Substitutions in an antibody Fv against a SWIM-type domain-containing protein

Our target is a SWIM-type domain-containing protein: MDGTLPAVAEELLKEIRKAFRETSHVPDDLLLGLKFVFGPSAVPALDLVDQRSVTRVVSPSGRTAYQVLGSSGKLYTCYSSCHFCTCPAFGFTVLQKSESLLCKHILAVYLSQAMEACQELTVSEEQLTSILLAEEEDEG

We start from this Fv, numbered sequentially along each chain: VH: QVQLQESGPGLVKPSETLSLTCTVSGFSVKDAYWHWVRQAPGKGLEWLGVILIGVITQYNTPFTSRLTISVDTSKNQFSLKLSSVTAADTAVYYCARIFGGPFDHWGQGTLVTVSS VL: EIVLTQSPDFQSVTPKEKVTITCRASQSVRGWLHWYQQKPDQSPKLLIKHATTLESGIPSRFSGSGSGTDFTLTINSLEAEDAATYYCQQTNKSPFTFGQGTKLEIK

Predicted starting complex, target first:
């Protein structure tokens, strides 16, 4: 957790990680908490976790980006350290309308980390920089 | 319907470069992780490498000096080049797509024979 | 590199019997273990994803179990069309690796 979320959201994610680490299961009351805290992003984010859609892309120095594979097969790049995602919902719903705390892709990153559902891909420092510099010029 | 099809020469001389192309239809080549896998006659499956976002590659350790995977987004294709081939590189070569962990789509495979 | 070791390498089986194939990983792959079927002269076909989830269109006689390092593919009531080579694969950490394969033949 990076401390930019409200304390209740951070504590909820922490409790989910703890519960999963201890039992490999997330209790229903914590799942209900996700819907309460994160609103409409919660169920789609859980679906992305269940589909194993999140890949942690890491360099030897430890620099990290996350890629989330949407149902259409389109990859979205997320950076948990700054709560950023390249998807249209992040730009519209989170930034412009302030209606959701996180887009479903960023929430899926946090949940996948908590539930040990991230795939890992190791790349070079130069390759990671290429991901960071690559703008999504074609959304379609 | 996503479809993958390998193409390229079936015969390559020793010490030359093996070059194959995978044509993707029904899906954009720039949106997923694209893999090459091979299988020598009578042997198991061997992962060669992956390309994502058209530029990011990861190769299996034995191939890091000889293998190049690249993308041509205008043709919706990705390609494999394996340099300095020997008879040990004779195999059926498959292109494949990963989605949510497993390889969910495979090409039909193309046999490449390395022979004088 | 994560090594996957399958057992057995080969098995001759009678139709309608239960078949079990195991895959052992050299280190934990959590649930990122997948099973493929490959018939002669064909591409591999995904059977089971994430250790336990049956891929769409695959008959229910196939099932997968396990997590961490020990995994099992089970065929309940084998059919003649199931004669093939079976591979496990891990995608927990690159480089992605396959087991050596298990060939099933019909008696």

Every structure and outcome here is a prediction, with no measured affinity behind it.

1. We begin with VL R30G in CDR-L1, which is expected to hurt binding badly. In the starting design, VL Arg30 rests against target Glu116 and hydrogen-bonds to the backbone of that residue and of Cys118, both in a loop. Glycine has no side chain to do either job, and the variant cannot be placed reliably on the target. The starting design remains the current lead.

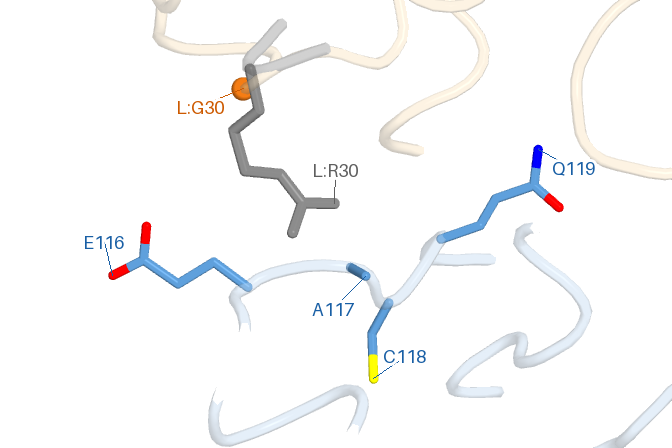
VL R30G beside target Glu116 to Gln119, with the old side chain in gray, the new residue in orange and the target in blue. These views use one predicted model apiece and draw its polar contacts as dashes; the text follows the consensus of the predictions, so the two can differ.

2. Next come VH F99T in CDR-H3 and VL T91L and K93N in CDR-L3. Together they are expected to hurt a great deal. In the current lead, VH Phe99 lies against target Leu69 and Ser71, the VL Thr91 backbone hydrogen-bonds to target Gln119, and VL Lys93 only grazes target Glu120. Threonine may be too small to replace the ring, but we have no dependable model of this complex and cannot single out one substitution.

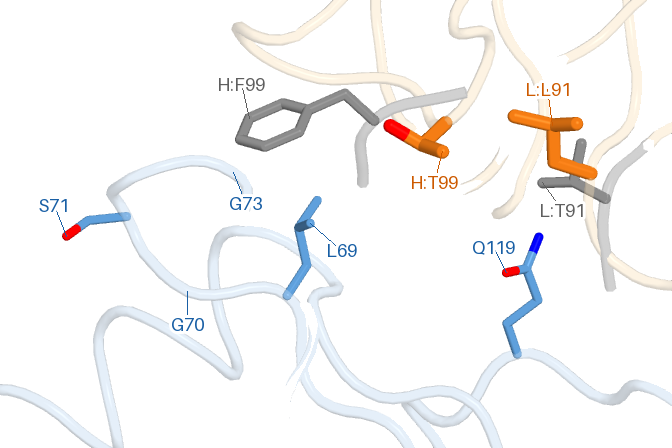
VH F99T and VL T91L, with target Leu69, Ser71, Gly73 and Gln119.

3. Combining VH Y33I, VH F99Y and VL R30Q is also expected to hurt severely. VH Tyr33, in CDR-H1, sits on the target's strands, covering Thr55 and Leu75 and hydrogen-bonding to Gln67. Isoleucine lacks both its ring and its hydroxyl. The other substitutions alter the contacting side chains we just met, and the binding arrangement becomes too uncertain to show which matters most.

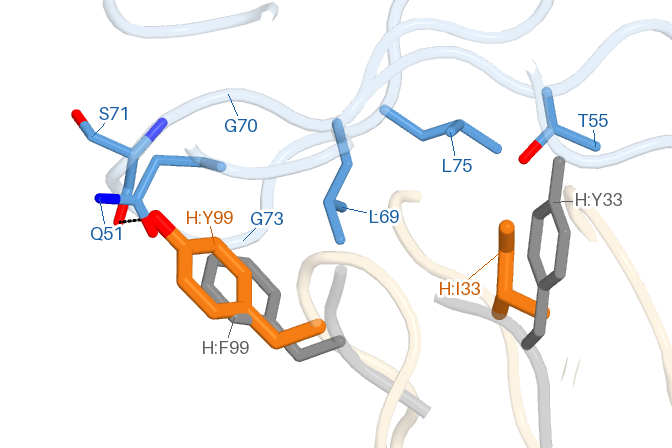
VH Y33I and F99Y, with target Thr55, Leu69, Ser71 and Leu75.

4. Now take VH I53Y and Q58Y in CDR-H2, along with VH F99S. This set is expected to hurt. VH Ile53 and Gln58 make only glancing contact beforehand, so losing the Phe99 ring is a plausible cause, though the bulky tyrosines could contribute. No trustworthy structure emerges to settle it, and we keep the starting design.

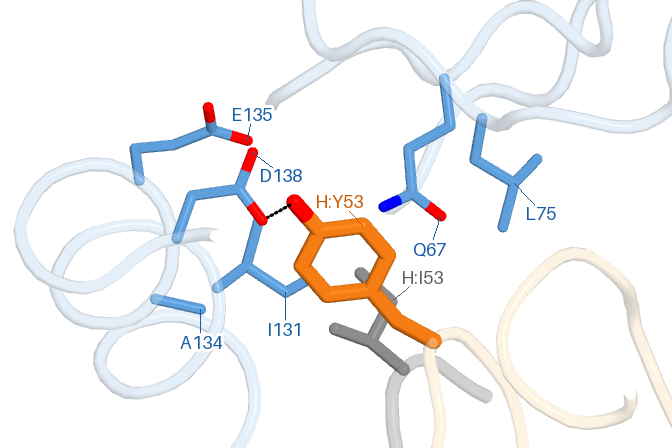
VH I53Y, with target Gln67, Leu75, Ile131 and Glu135.

5. VH I98E, in CDR-H3, is expected to help greatly. Isoleucine only brushes target Leu69 and Gln119, whereas glutamate hydrogen-bonds to Gln119. A carboxylate is a natural partner for a glutamine amide, which probably explains some of the gain. Nearby, VH Asp31 now meets target Gly73, and VH Ala32 forms a backbone-to-backbone hydrogen bond with it. VH Ile56 trades packing against target Gln127 for Val57. This variant becomes the current lead.

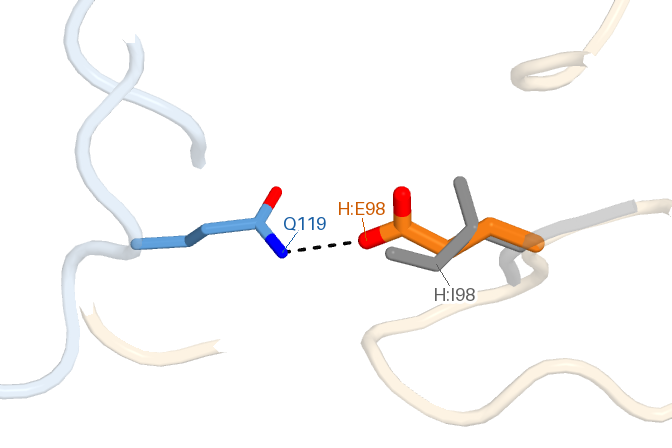
VH I98E, with target Gln119.

6. On that background we try VH F27Q, VH Y33M and VL S94L, a combination expected to hurt heavily. VH Phe27 is by now marginal to the interface, but VH Tyr33 lies against target Leu75 and Leu121. VL Ser94 also touches Leu121 and hydrogen-bonds to the target backbone at Glu120 and Thr122. Losing the tyrosine ring or the serine hydroxyl could each be costly, although the variant yields no reliable complex to inspect.

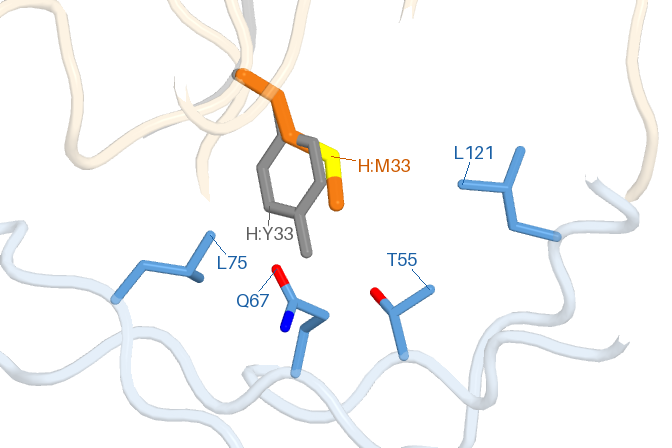
VH Y33M, with target Thr55, Gln67, Leu75 and Leu121.

7. What about VH F99Y alone? It is expected to hurt sharply. In the current lead, the phenylalanine nestles against target Leu69, Ser72 and Gly73, and tyrosine keeps only Leu69. The backbone bond from VH Ala32 to target Gly73 also goes, as does the contact of VH Tyr33 with target Leu75. This target loop seems to have little room for an added hydroxyl, so Phe99 stays.

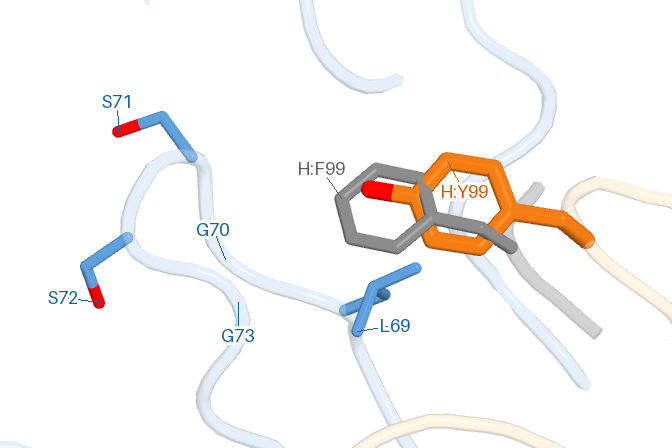
VH F99Y, with target Leu69 to Gly73.

8. With VH I53N, we have a substitution that is expected to help. Isoleucine has no lasting contact here, while asparagine hydrogen-bonds to target Gln67 and rests against Leu75. A compact amide apparently suits this partly polar strand surface. Elsewhere, VH Tyr33 gains packing with target Thr55, VH Val50 meets target Leu121, and VL Lys93 forms a salt bridge with target Glu120, although VH Ile56 leaves target Val57. We carry Asn53 forward with Glu98.

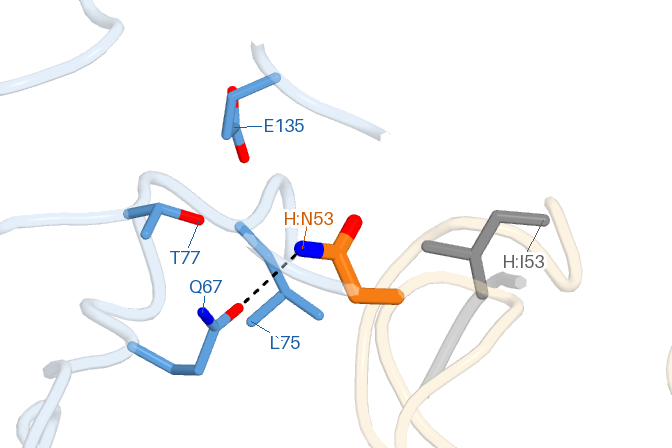
VH I53N, with target Gln67, Leu75, Thr77 and Glu135.

9. Next door, VH L52R is expected to hurt badly. Leucine fits against target Gln67 and Leu75, and arginine contacts target Leu121 instead. VH Val50 loses its own contact with Leu121, and VH Tyr33 loses its hydrogen bond and packing with target Thr55. The long, charged side chain likely disturbs its neighbors on this largely hydrophobic patch. We keep the leucine.

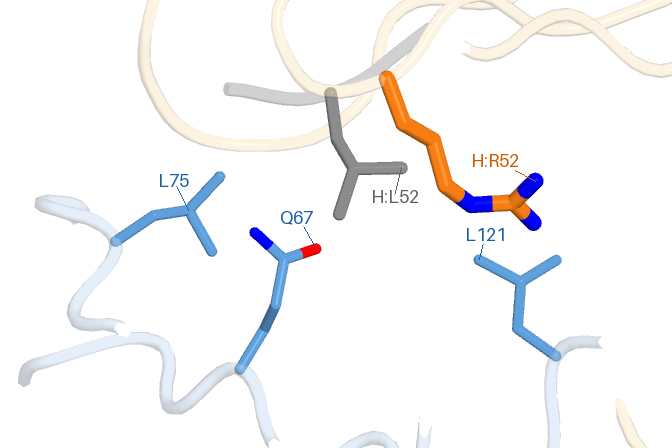
VH L52R, with target Gln67, Leu75 and Leu121.

10. Back in CDR-H3, VH G100P is expected to hurt. Both residues only skim target Gln51 and Arg52, and just a faint touch on Leu69 disappears, so the contacts do not explain the result. Proline may restrict a loop shape that glycine allows.

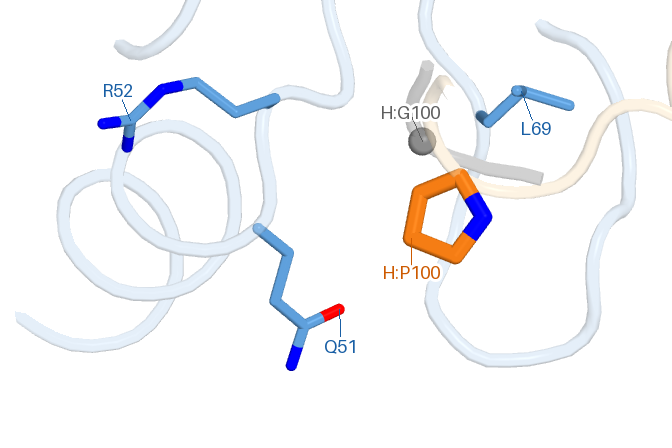
VH G100P, with target Gln51, Arg52 and Leu69.

11. This step makes VL T91I, and it is expected to hurt a great deal. The residue's backbone hydrogen bond to target Gln119 survives, but its neighbors suffer. Target Glu120 loses its backbone pairing with VL Asn92 and its salt bridge with VL Lys93, and VL Phe96 comes off target Gln119. A larger, nonpolar side chain may distort CDR-L3, which would also fit the leucine in step 2.

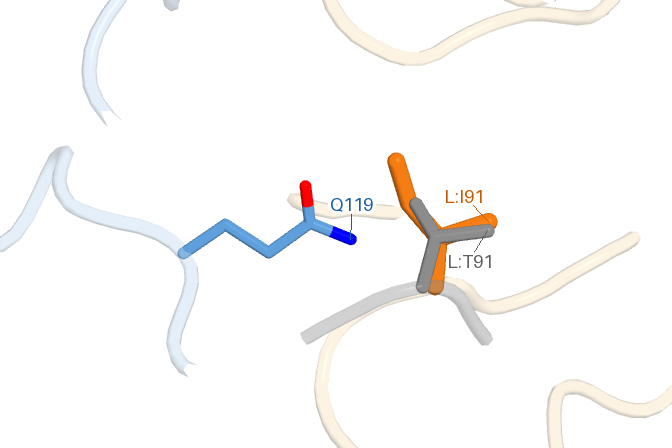
VL T91I, with target Gln119.

12. Moving to CDR-L1, VL W32V is expected to hurt severely. The tryptophan spreads across target Arg52, Ala117, Cys118 and Gln119, bridging separate stretches of the chain. Valine presumably cannot span that surface, and the variant has no well-defined bound position.

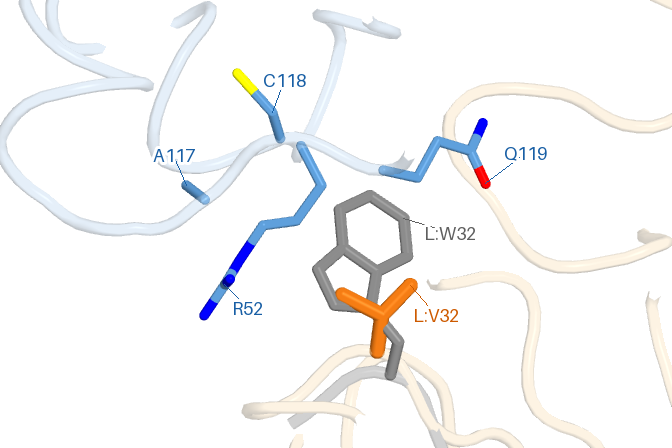
VL W32V, with target Arg52, Ala117, Cys118 and Gln119.

13. For VH V55A, in CDR-H2, we expect little difference. Valine lightly touches Gln127 and Ser130 in the target's helical region, and alanine still brushes Gln127. The side chain appears to contribute little, and the current lead keeps its valine.

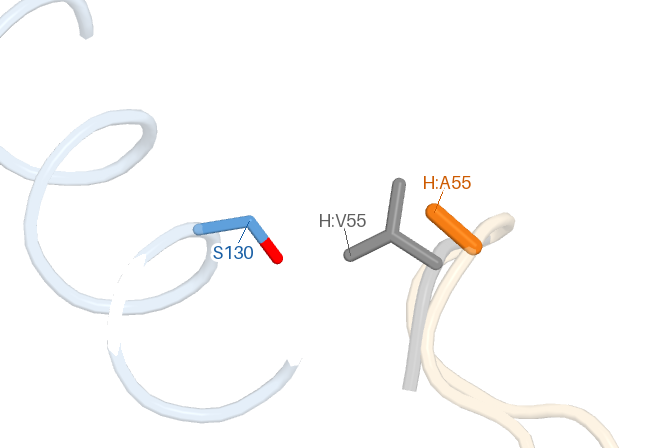
VH V55A, with target Ser130.

14. Here we combine VH D31N, VH Q58A and VL N92S, which together are expected to help. VH Asn31 keeps the contacts with target Gly73 and Lys74. VH Ala58 stays against target Leu121 but gives up the glutamine's hydrogen bond to the Thr122 backbone. VL Ser92 preserves the backbone pairing with target Glu120. Meanwhile, VL Arg30 loses its bond to target Cys118, and VL Lys93 its salt bridge. These contacts do not account for the gain, and no one substitution can take the credit. All three are kept.

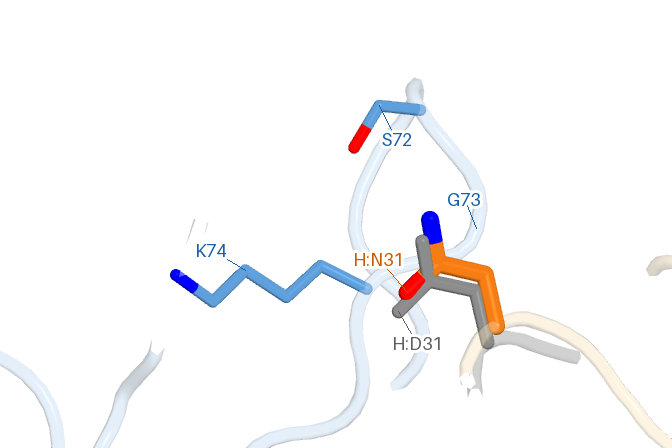
VH D31N, with target Ser72, Gly73 and Lys74.

The best design overall carries VH D31N, I53N, Q58A and I98E with VL N92S, and is predicted to bind far better than the start, through a confidently modelled interface: VH: QVQLQESGPGLVKPSETLSLTCTVSGFSVKNAYWHWVRQAPGKGLEWLGVILNGVITAYNTPFTSRLTISVDTSKNQFSLKLSSVTAADTAVYYCAREFGGPFDHWGQGTLVTVSS VL: EIVLTQSPDFQSVTPKEKVTITCRASQSVRGWLHWYQQKPDQSPKLLIKHATTLESGIPSRFSGSGSGTDFTLTINSLEAEDAATYYCQQTSKSPFTFGQGTKLEIK

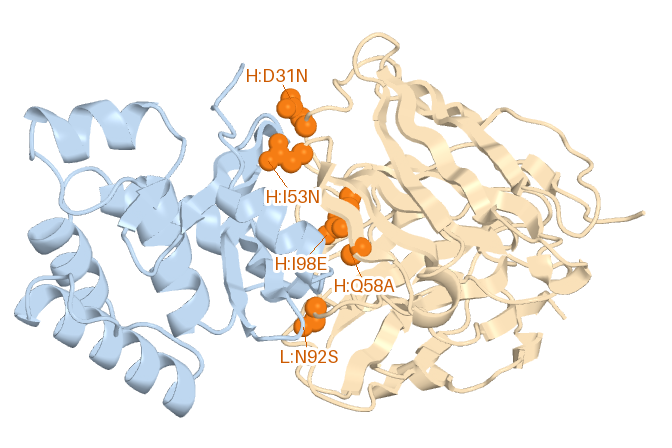
The final complex, with the target in pale blue, the binder in pale orange and the side chains that differ from the start as orange spheres.

So what does this target want? The predictions favor aromatic packing: VH Phe99 against target Leu69 and the adjoining loop, and VL Trp32 across target Arg52 and Ala117 to Gln119. They favor VH Leu52 over target Leu75, and probably VH Tyr33 beside it, though that residue is only ever changed in combination. Around this core they favor polar partners for the target's glutamines, VH Glu98 for Gln119 and VH Asn53 for Gln67. They also favor VL Arg30 beside target Glu116, and a CDR-L3 whose backbone can pair with target Glu120.

The same predictions argue against a hydroxyl on the VH 99 ring, arginine at VH 52, proline at VH 100, a larger hydrophobic residue at VL 91, and cutting back the side chains at VL 30 or 32.